The binder covers a patch of short strands and loops on a peptidoglycan DD-metalloendopeptidase family protein from Xanthomonadales, a surface that mixes hydrophobic side chains with charged ones. The binder is an 89-residue helical miniprotein. All structures and all gains or losses in binding described here come from computation, and none has been checked by experiment.

Target sequence: CLISRFSSGSTERMPPPASGAAARPPSVPVPAPVSSGFPWRWPADGVVVSRFVGGEATKQGIDIGGSNGEAVRAAADGVVVYSGAGLVGYGELIIVKHNEQWLSAYGHNRKRLVNEGQNVKAGQQIAEMGHSGAARDMLHFEIRYNGKPVDPLLYLPPK

Starting design: MIKAIADILISFLAKSGANSPLGKLLIKIMKEYGNMYKFMGIPDFDSQKELIRQIKELLKKYREEYGDKLDPEEKELLEELEKAVEAAQ

Structure prediction before any mutation:
Amino acid sequence: CLISRFSSGSTERMPPPASGAAARPPSVPVPAPVSSGFPWRWPADGVVVSRFVGGEATKQGIDIGGSNGEAVRAAADGVVVYSGAGLVGYGELIIVKHNEQWLSAYGHNRKRLVNEGQNVKAGQQIAEMGHSGAARDMLHFEIRYNGKPVDPLLYLPPK
Amino acid sequence: MIKAIADILISFLAKSGANSPLGKLLIKIMKEYGNMYKFMGIPDFDSQKELIRQIKELLKKYREEYGDKLDPEEKELLEELEKAVEAAQ
Repeated sequence: CLISRFSSGSTERMPPPASGAAARPPSVPVPAPVSSGFPWRWPADGVVVSRFVGGEATKQGIDIGGSNGEAVRAAADGVVVYSGAGLVGYGELIIVKHNEQWLSAYGHNRKRLVNEGQNVKAGQQIAEMGHSGAARDMLHFEIRYNGKPVDPLLYLPPK
Repeated sequence: MIKAIADILISFLAKSGANSPLGKLLIKIMKEYGNMYKFMGIPDFDSQKELIRQIKELLKKYREEYGDKLDPEEKELLEELEKAVEAAQ
């Protein structure tokens, strides 16, 4: 007769997730997330095909798969600080500075639609997706805090 | 090597801003790198080492020309950039 909480308590005896966390390697590069103080939006519609891996030079952001010409959009308000031919591994590249601490980068474009000095708003199309410097059509997307790449999935809204 | 330099340039552009003298230098370097790849393909190892050496010389000249005019934050940022470029070669 007692209370429904006894029934719930019986079914709630799952192994604690804390034991899994305690067994994780000490080199896990996930510091306490620093809030940016503003919302982020997905810069493209597709699925993530490559994820951030801290400490790996080739995995400093995410890759979002898509189609040639698909819209690439600014993930937050900011100013374009670079729009040019890509550096190694980036292809045709746009970089948007959001404030003193936060920047985002948008690589592999087929066409850039914005120039240095231009203000952009979150959701504004800034490029067309391509495969410049990549093996397939995709967007390479980075978020950087004080110049350091961070995992964009910690900041982008849930899908 | 050259991908590490790209990461360094992007990192310091984020810290400096596009309108500062250091930011303008970084953008110039990034466009020269980007144009090299776009029109000439992947440079060989010796060309990549020479480009890193040229970046070091540009930073040295920038420090000589502007060093006394930089505020403490800018000096510290330039020192960090110089160390990062040196470590990447």

At the start, the binder's first helix lies across target L87, Y90, I95 and R144, while its second runs along target Y82 to V88. Each variant is built on the best design so far and compared with it. Substitutions are always in the binder.

Variant 1 changes G to P at position 17, in the loop after helix 1, and E to R at position 73, in helix 4. The pair is predicted to boost binding. G17 only grazed target K97, and neither new residue makes a lasting contact. However, binder S16 gains a backbone hydrogen bond to K97, while binder A18 leaves target V81. Proline restricts the backbone and may hold the loop in a useful shape. Both substitutions are carried forward.

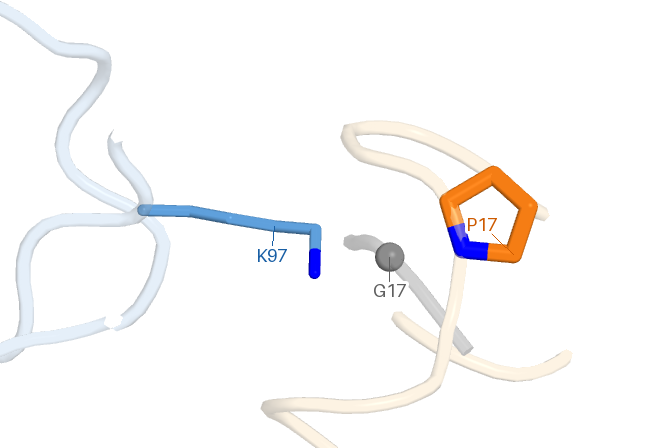
G to P at position 17 near target K97, with the old side chain gray, the new one orange and target residues blue. Here and below, any dashes link polar atoms that lie close in one sampled model; some don't hold up in repeat predictions, and the text doesn't count them.

Variant 2 changes D to L at position 7, in helix 1, and A to E at loop position 18. The predicted effect is negative. Binder D7 hydrogen-bonds to target Q60 and forms a salt bridge with target R144. Leucine rests against target A57, Q60 and Y90 but can make neither polar interaction, which probably explains the loss. E18 merely brushes target V79.

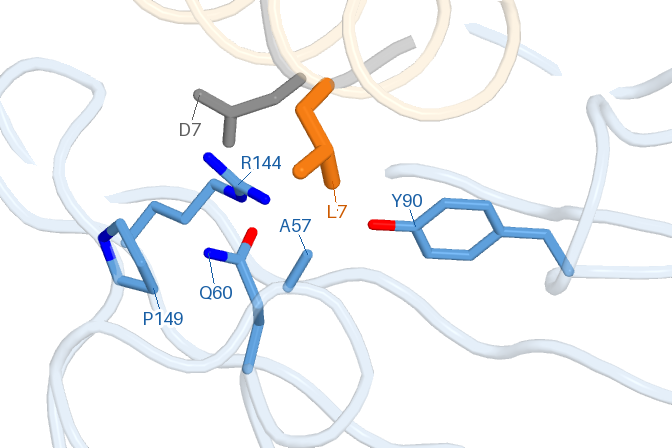
D to L at position 7, with target A57, Q60, Y90 and R144.

Variant 3 changes I to Y at position 10, in helix 1, and A to I at position 18. It is expected to be a much weaker binder, and no reliable bound arrangement emerges. Binder I10 sits among target L87, Y90, I95 and R144, where a large ring with a hydroxyl may not fit, though the loop substitution could also contribute.

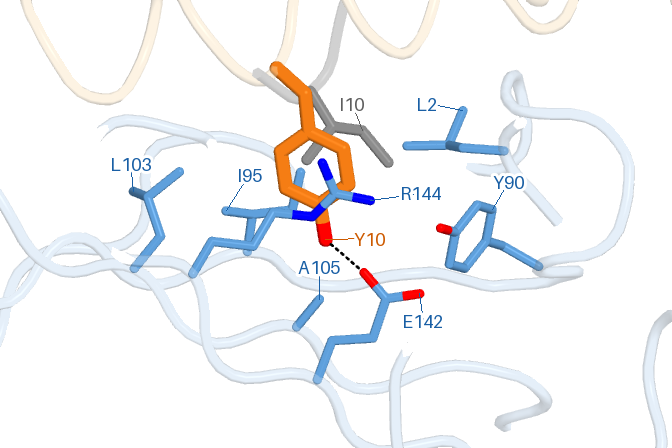
I to Y at position 10, with target Y90, I95, L103 and R144.

Variant 4 changes K to L at position 15, at the end of helix 1, and Y to F at position 37, in helix 2. The calculation favors it. Lysine lay against target N146, and leucine reaches both N146 and G147. Phenylalanine keeps tyrosine's contact with target V88. Both substitutions remove a polar group, which plausibly suits positions that pack without hydrogen bonding to the target. Both are kept.

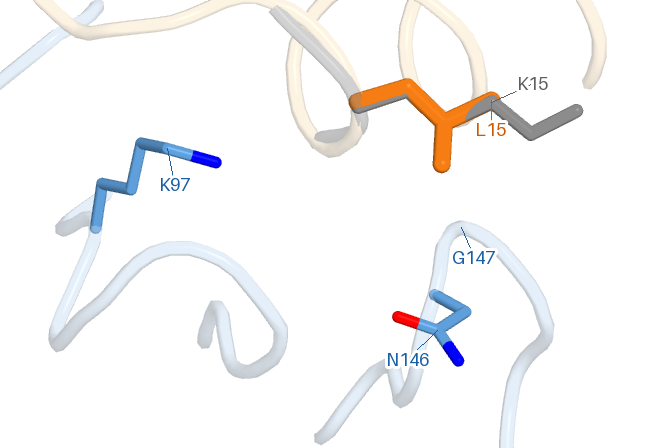
K to L at position 15, with target K97, N146 and G147.

Variant 5 changes A to S at position 6 and I to N at position 10, both in helix 1. This is predicted to diminish binding sharply, and the binder's placement becomes uncertain. Both original residues touched target L87, and burying polar groups against such a surface is costly. Together with variant 3, this suggests that position 10 needs a hydrophobic side chain of moderate size.

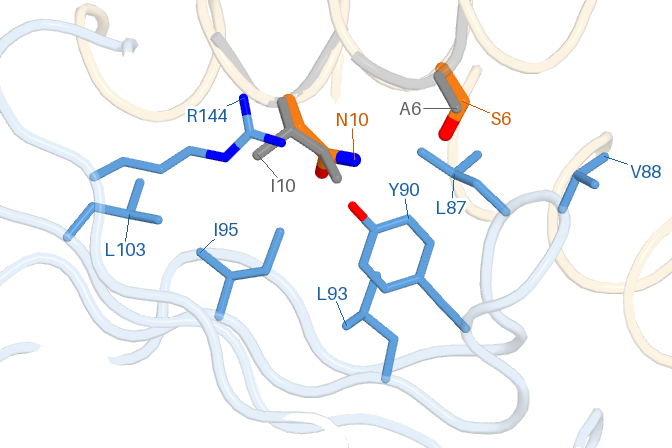
I to N at position 10 and A to S at position 6, laid onto the earlier design's pose, with target L87, Y90 and I95.

Variant 6 changes I to V at position 27 and I to L at position 29, both in helix 2. Predicted binding is about the same. Valine keeps the contact with target Y82 and trades target V81 for E116, while position 29 stays out of the interface. Binder M30 loses its backbone hydrogen bond to Y82. Neither substitution is adopted here.

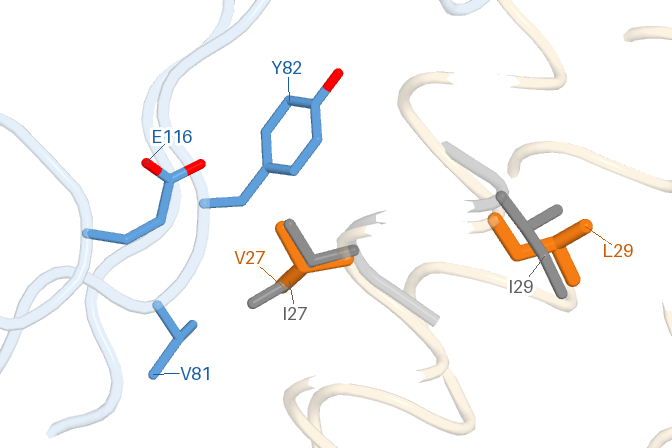
I to V at position 27 and I to L at position 29, with target V81, Y82 and E116.

Variant 7 combines I to V at position 27 with K to E at position 61 and Y to F at position 62, both in helix 3. The set is predicted to be helpful. Valine again keeps target Y82 and gives up V81, and the helix 3 positions have no stable target contact before or after. The contacts do not explain the gain. All three substitutions join the best design so far.

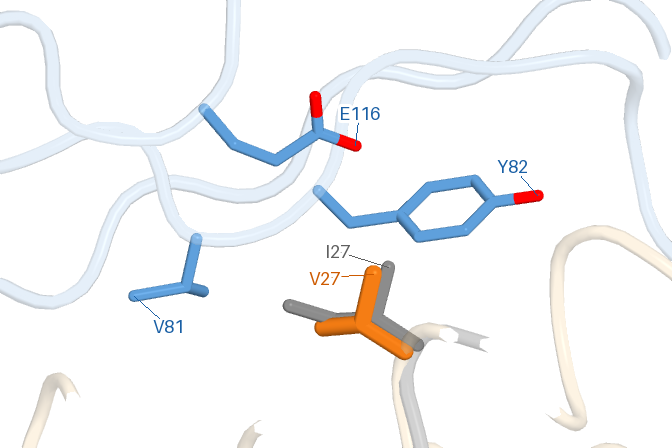
I to V at position 27, with target V81, Y82 and E116.

Variant 8 changes D to N at position 7 and K to R at position 75, in helix 4. It is disfavored by the calculation. Asparagine hydrogen-bonds to target Q60 and R144 but cannot form the salt bridge, and position 75 makes no contact. As with leucine, losing the negative charge is the likely cost.

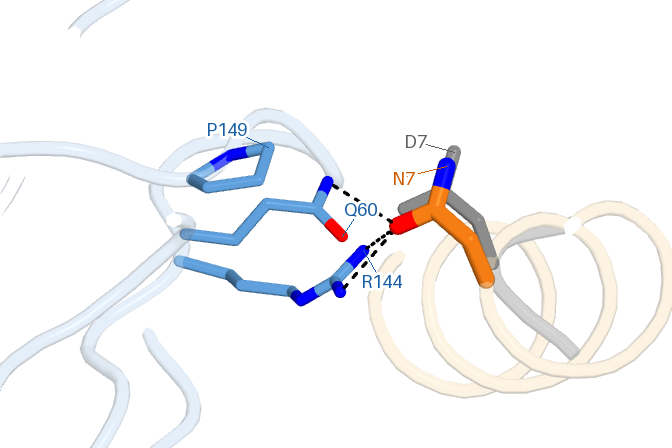
D to N at position 7, with target Q60 and R144.

Variant 9 makes three substitutions in helix 2: P to L at position 21, K to R at position 24 and M to I at position 30. A weaker binder is expected. Only position 30 touches the target. Isoleucine still meets target Y82 and adds L87, but the backbone hydrogen bond to Y82 disappears, as does the bond from binder K31 to the backbone of target S83. Binder L13 replaces I10 against target I95, suggesting that the branched side chain shifts the packing.

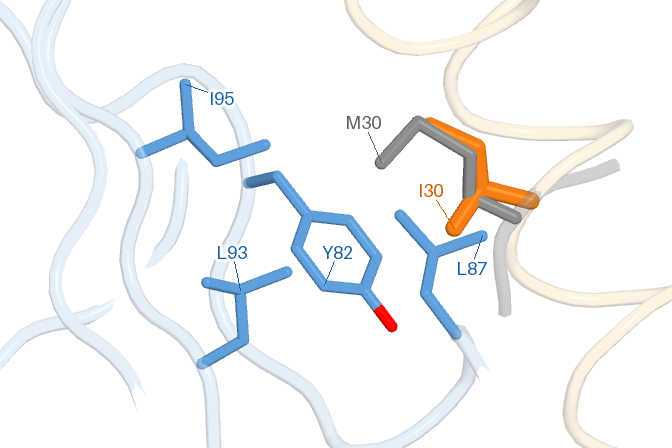
M to I at position 30, with target Y82, L87 and I95.

Variant 10 changes M to H at position 1, the binder's N-terminus, and D to N at position 7. The predicted effect is strongly negative. The salt bridge to target R144 is again lost, along with the contacts of binder K3 with target T58 and binder F37 with target L87, and M30's backbone bond. Position 1 has no lasting contact, yet the drop exceeds that of variant 8, hinting that histidine adds a cost.

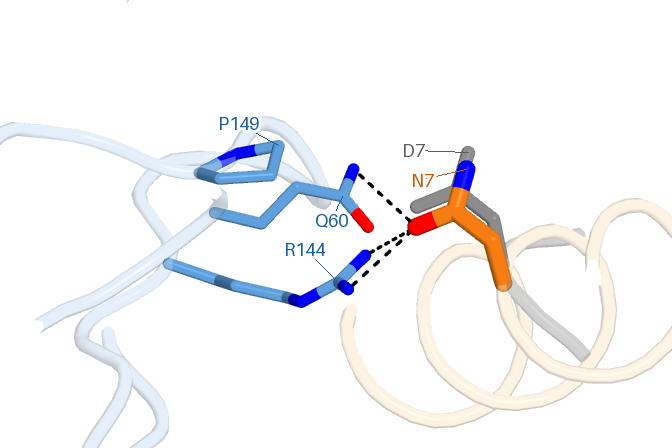
D to N at position 7, with target Q60, R144 and P149.

Variant 11 changes M to A at position 40, in helix 2, and Y to F at position 66, in helix 3. The pair is predicted to be harmful. Neither position contacts the target, but binder K3, M30 and F37 lose the same interactions as in variant 10, although binder D7 gains a backbone hydrogen bond with target R144. Altered packing within the binder may be responsible.

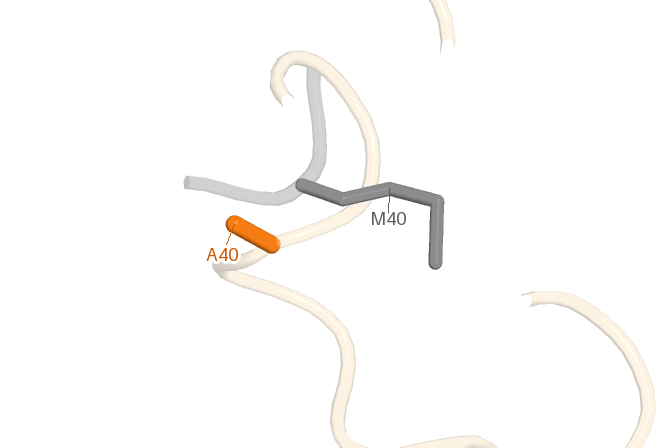
M to A at position 40, with no target residue close enough to draw.

Variant 12 changes K to E at position 28 and M to I at position 30, both in helix 2. The calculation disfavors it. Position 28 stays clear of the target. Isoleucine again lacks the backbone bond to target Y82, and although helix 2 gains contacts around target G86, binder A6 leaves target L87 and binder I10 leaves target I95. Methionine's flexible chain may let both helices seat better.

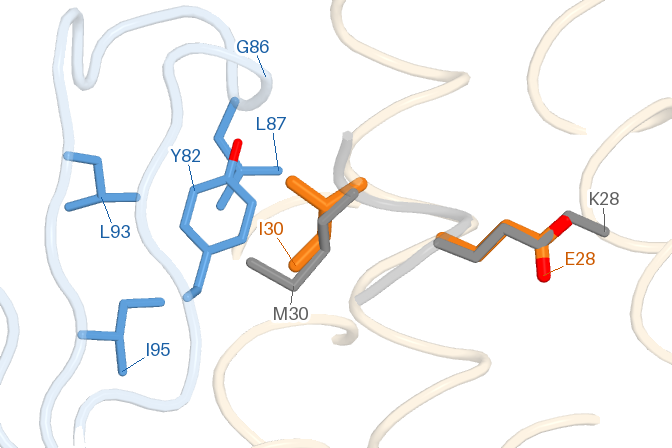
M to I at position 30 and K to E at position 28, with target Y82, G86, L87 and I95.

Variant 13 changes P to L at position 21 and Q to D at position 48, in helix 3. These are predicted to be harmless but bring no gain, and are not kept. Neither position touches the target. Binder K38 loses its contact with target A85 and its salt bridge to target E92, so these interactions appear dispensable.

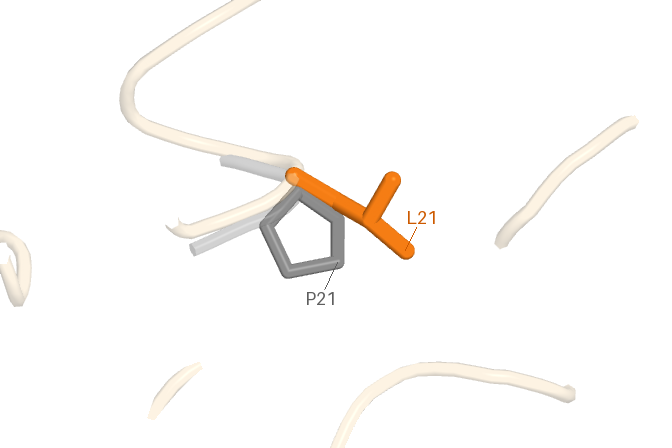
P to L at position 21, with no target residue close enough to draw.

Variant 14 changes M to H at position 1 and Y to F at position 66. Binding is predicted to diminish greatly. Neither position has a stable target contact, and binder F37 parting from target L87 hardly explains so large a drop. Both variants carrying H1 fare very poorly, which casts suspicion on it, though it is never tested alone.

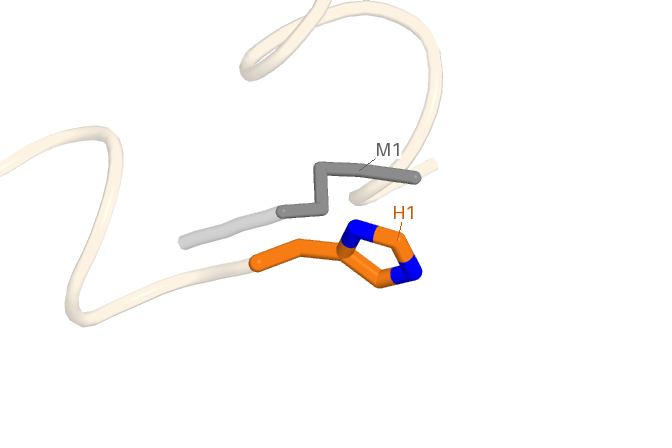
M to H at position 1, with no target residue close enough to draw.

Variant 15 changes A to Y at position 14, in helix 1, and S to E at loop position 16. It is strongly disfavored by the calculation. Alanine lies against target L103 and bonds to target K97 through its backbone. Tyrosine keeps both interactions and spreads onto target E100, Q101, N146 and G147, hydrogen-bonding to the N146 backbone. However, position 16 loses its bond to K97, and binder L15 leaves N146. The extra contacts may reflect crowding.

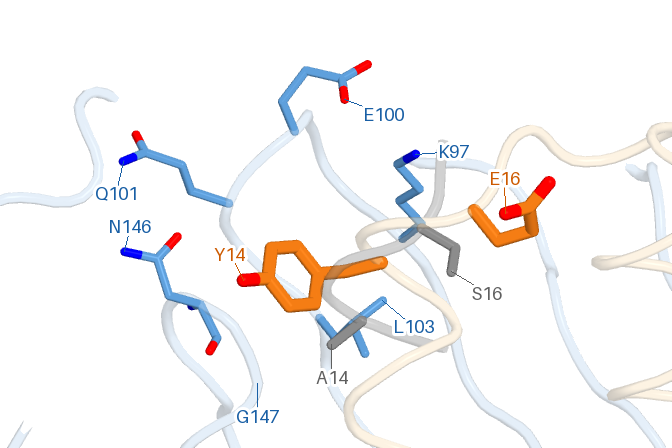
A to Y at position 14 and S to E at position 16, with target K97, E100, L103 and N146.

Variant 16 changes S to N at position 11, in helix 1, with G to A at position 34 and N to Y at position 35, in helix 2. The predicted effect is negative. Serine hydrogen-bonds to target R144 and the backbone of target G147, whereas the longer asparagine only rests on G147, a plausible cause. Alanine settles against target A85, which glycine only skimmed, and position 35 loses its faint contact there.

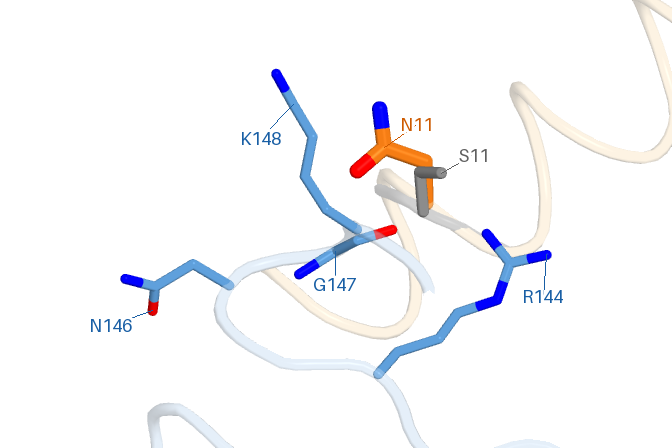
S to N at position 11, with target R144 and G147.

Variant 17 changes A to M at position 14 and N to H at position 35. A far weaker binder is expected. Methionine keeps target K97 and L103 and reaches target Q101, W102, Y145 and N146, but binder S11 loses its bond to target R144 and binder M30 its bond to target Y82. H35 makes no lasting contact. As with tyrosine, bulk at position 14 probably displaces neighboring interactions.

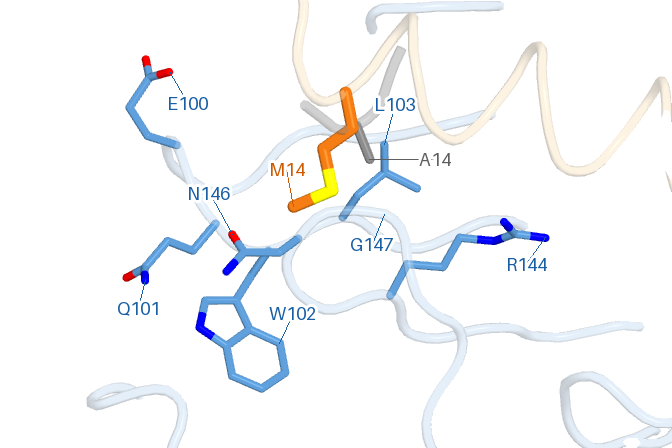
A to M at position 14, with target Q101, W102, L103 and N146.

The best design overall is variant 7. It carries P17, R73, L15, F37, V27, E61 and F62, has a confidently modelled interface, and is predicted to bind far better than the starting design.

Final design: MIKAIADILISFLALSPANSPLGKLLVKIMKEYGNMFKFMGIPDFDSQKELIRQIKELLKEFREEYGDKLDPREKELLEELEKAVEAAQ

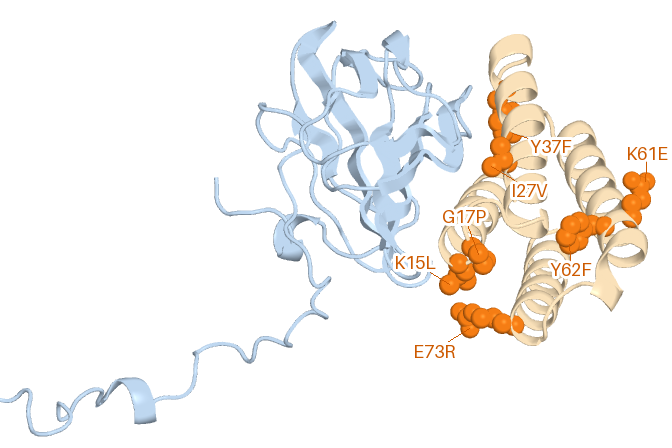
The final complex, with the target pale blue, the binder pale orange and side chains that differ from the start as orange spheres.

Because substitutions were made in groups, the lessons for single positions are inferences. On helix 1, the predictions favor aspartate at position 7 for target Q60 and R144, isoleucine at position 10 for target Y90 and I95, and serine at position 11 for target R144 and G147. They favor small alanines at positions 6 and 14 against target L87 and L103, and leucine at position 15 beside target N146, followed by a serine and proline that present the loop backbone to target K97. On helix 2, they favor methionine at position 30 against target Y82 and phenylalanine at position 37 against target L87 and V88. They argue against neutralizing position 7, making position 10 polar or aromatic, enlarging position 11 or 14, and placing isoleucine at position 30 or histidine at position 1.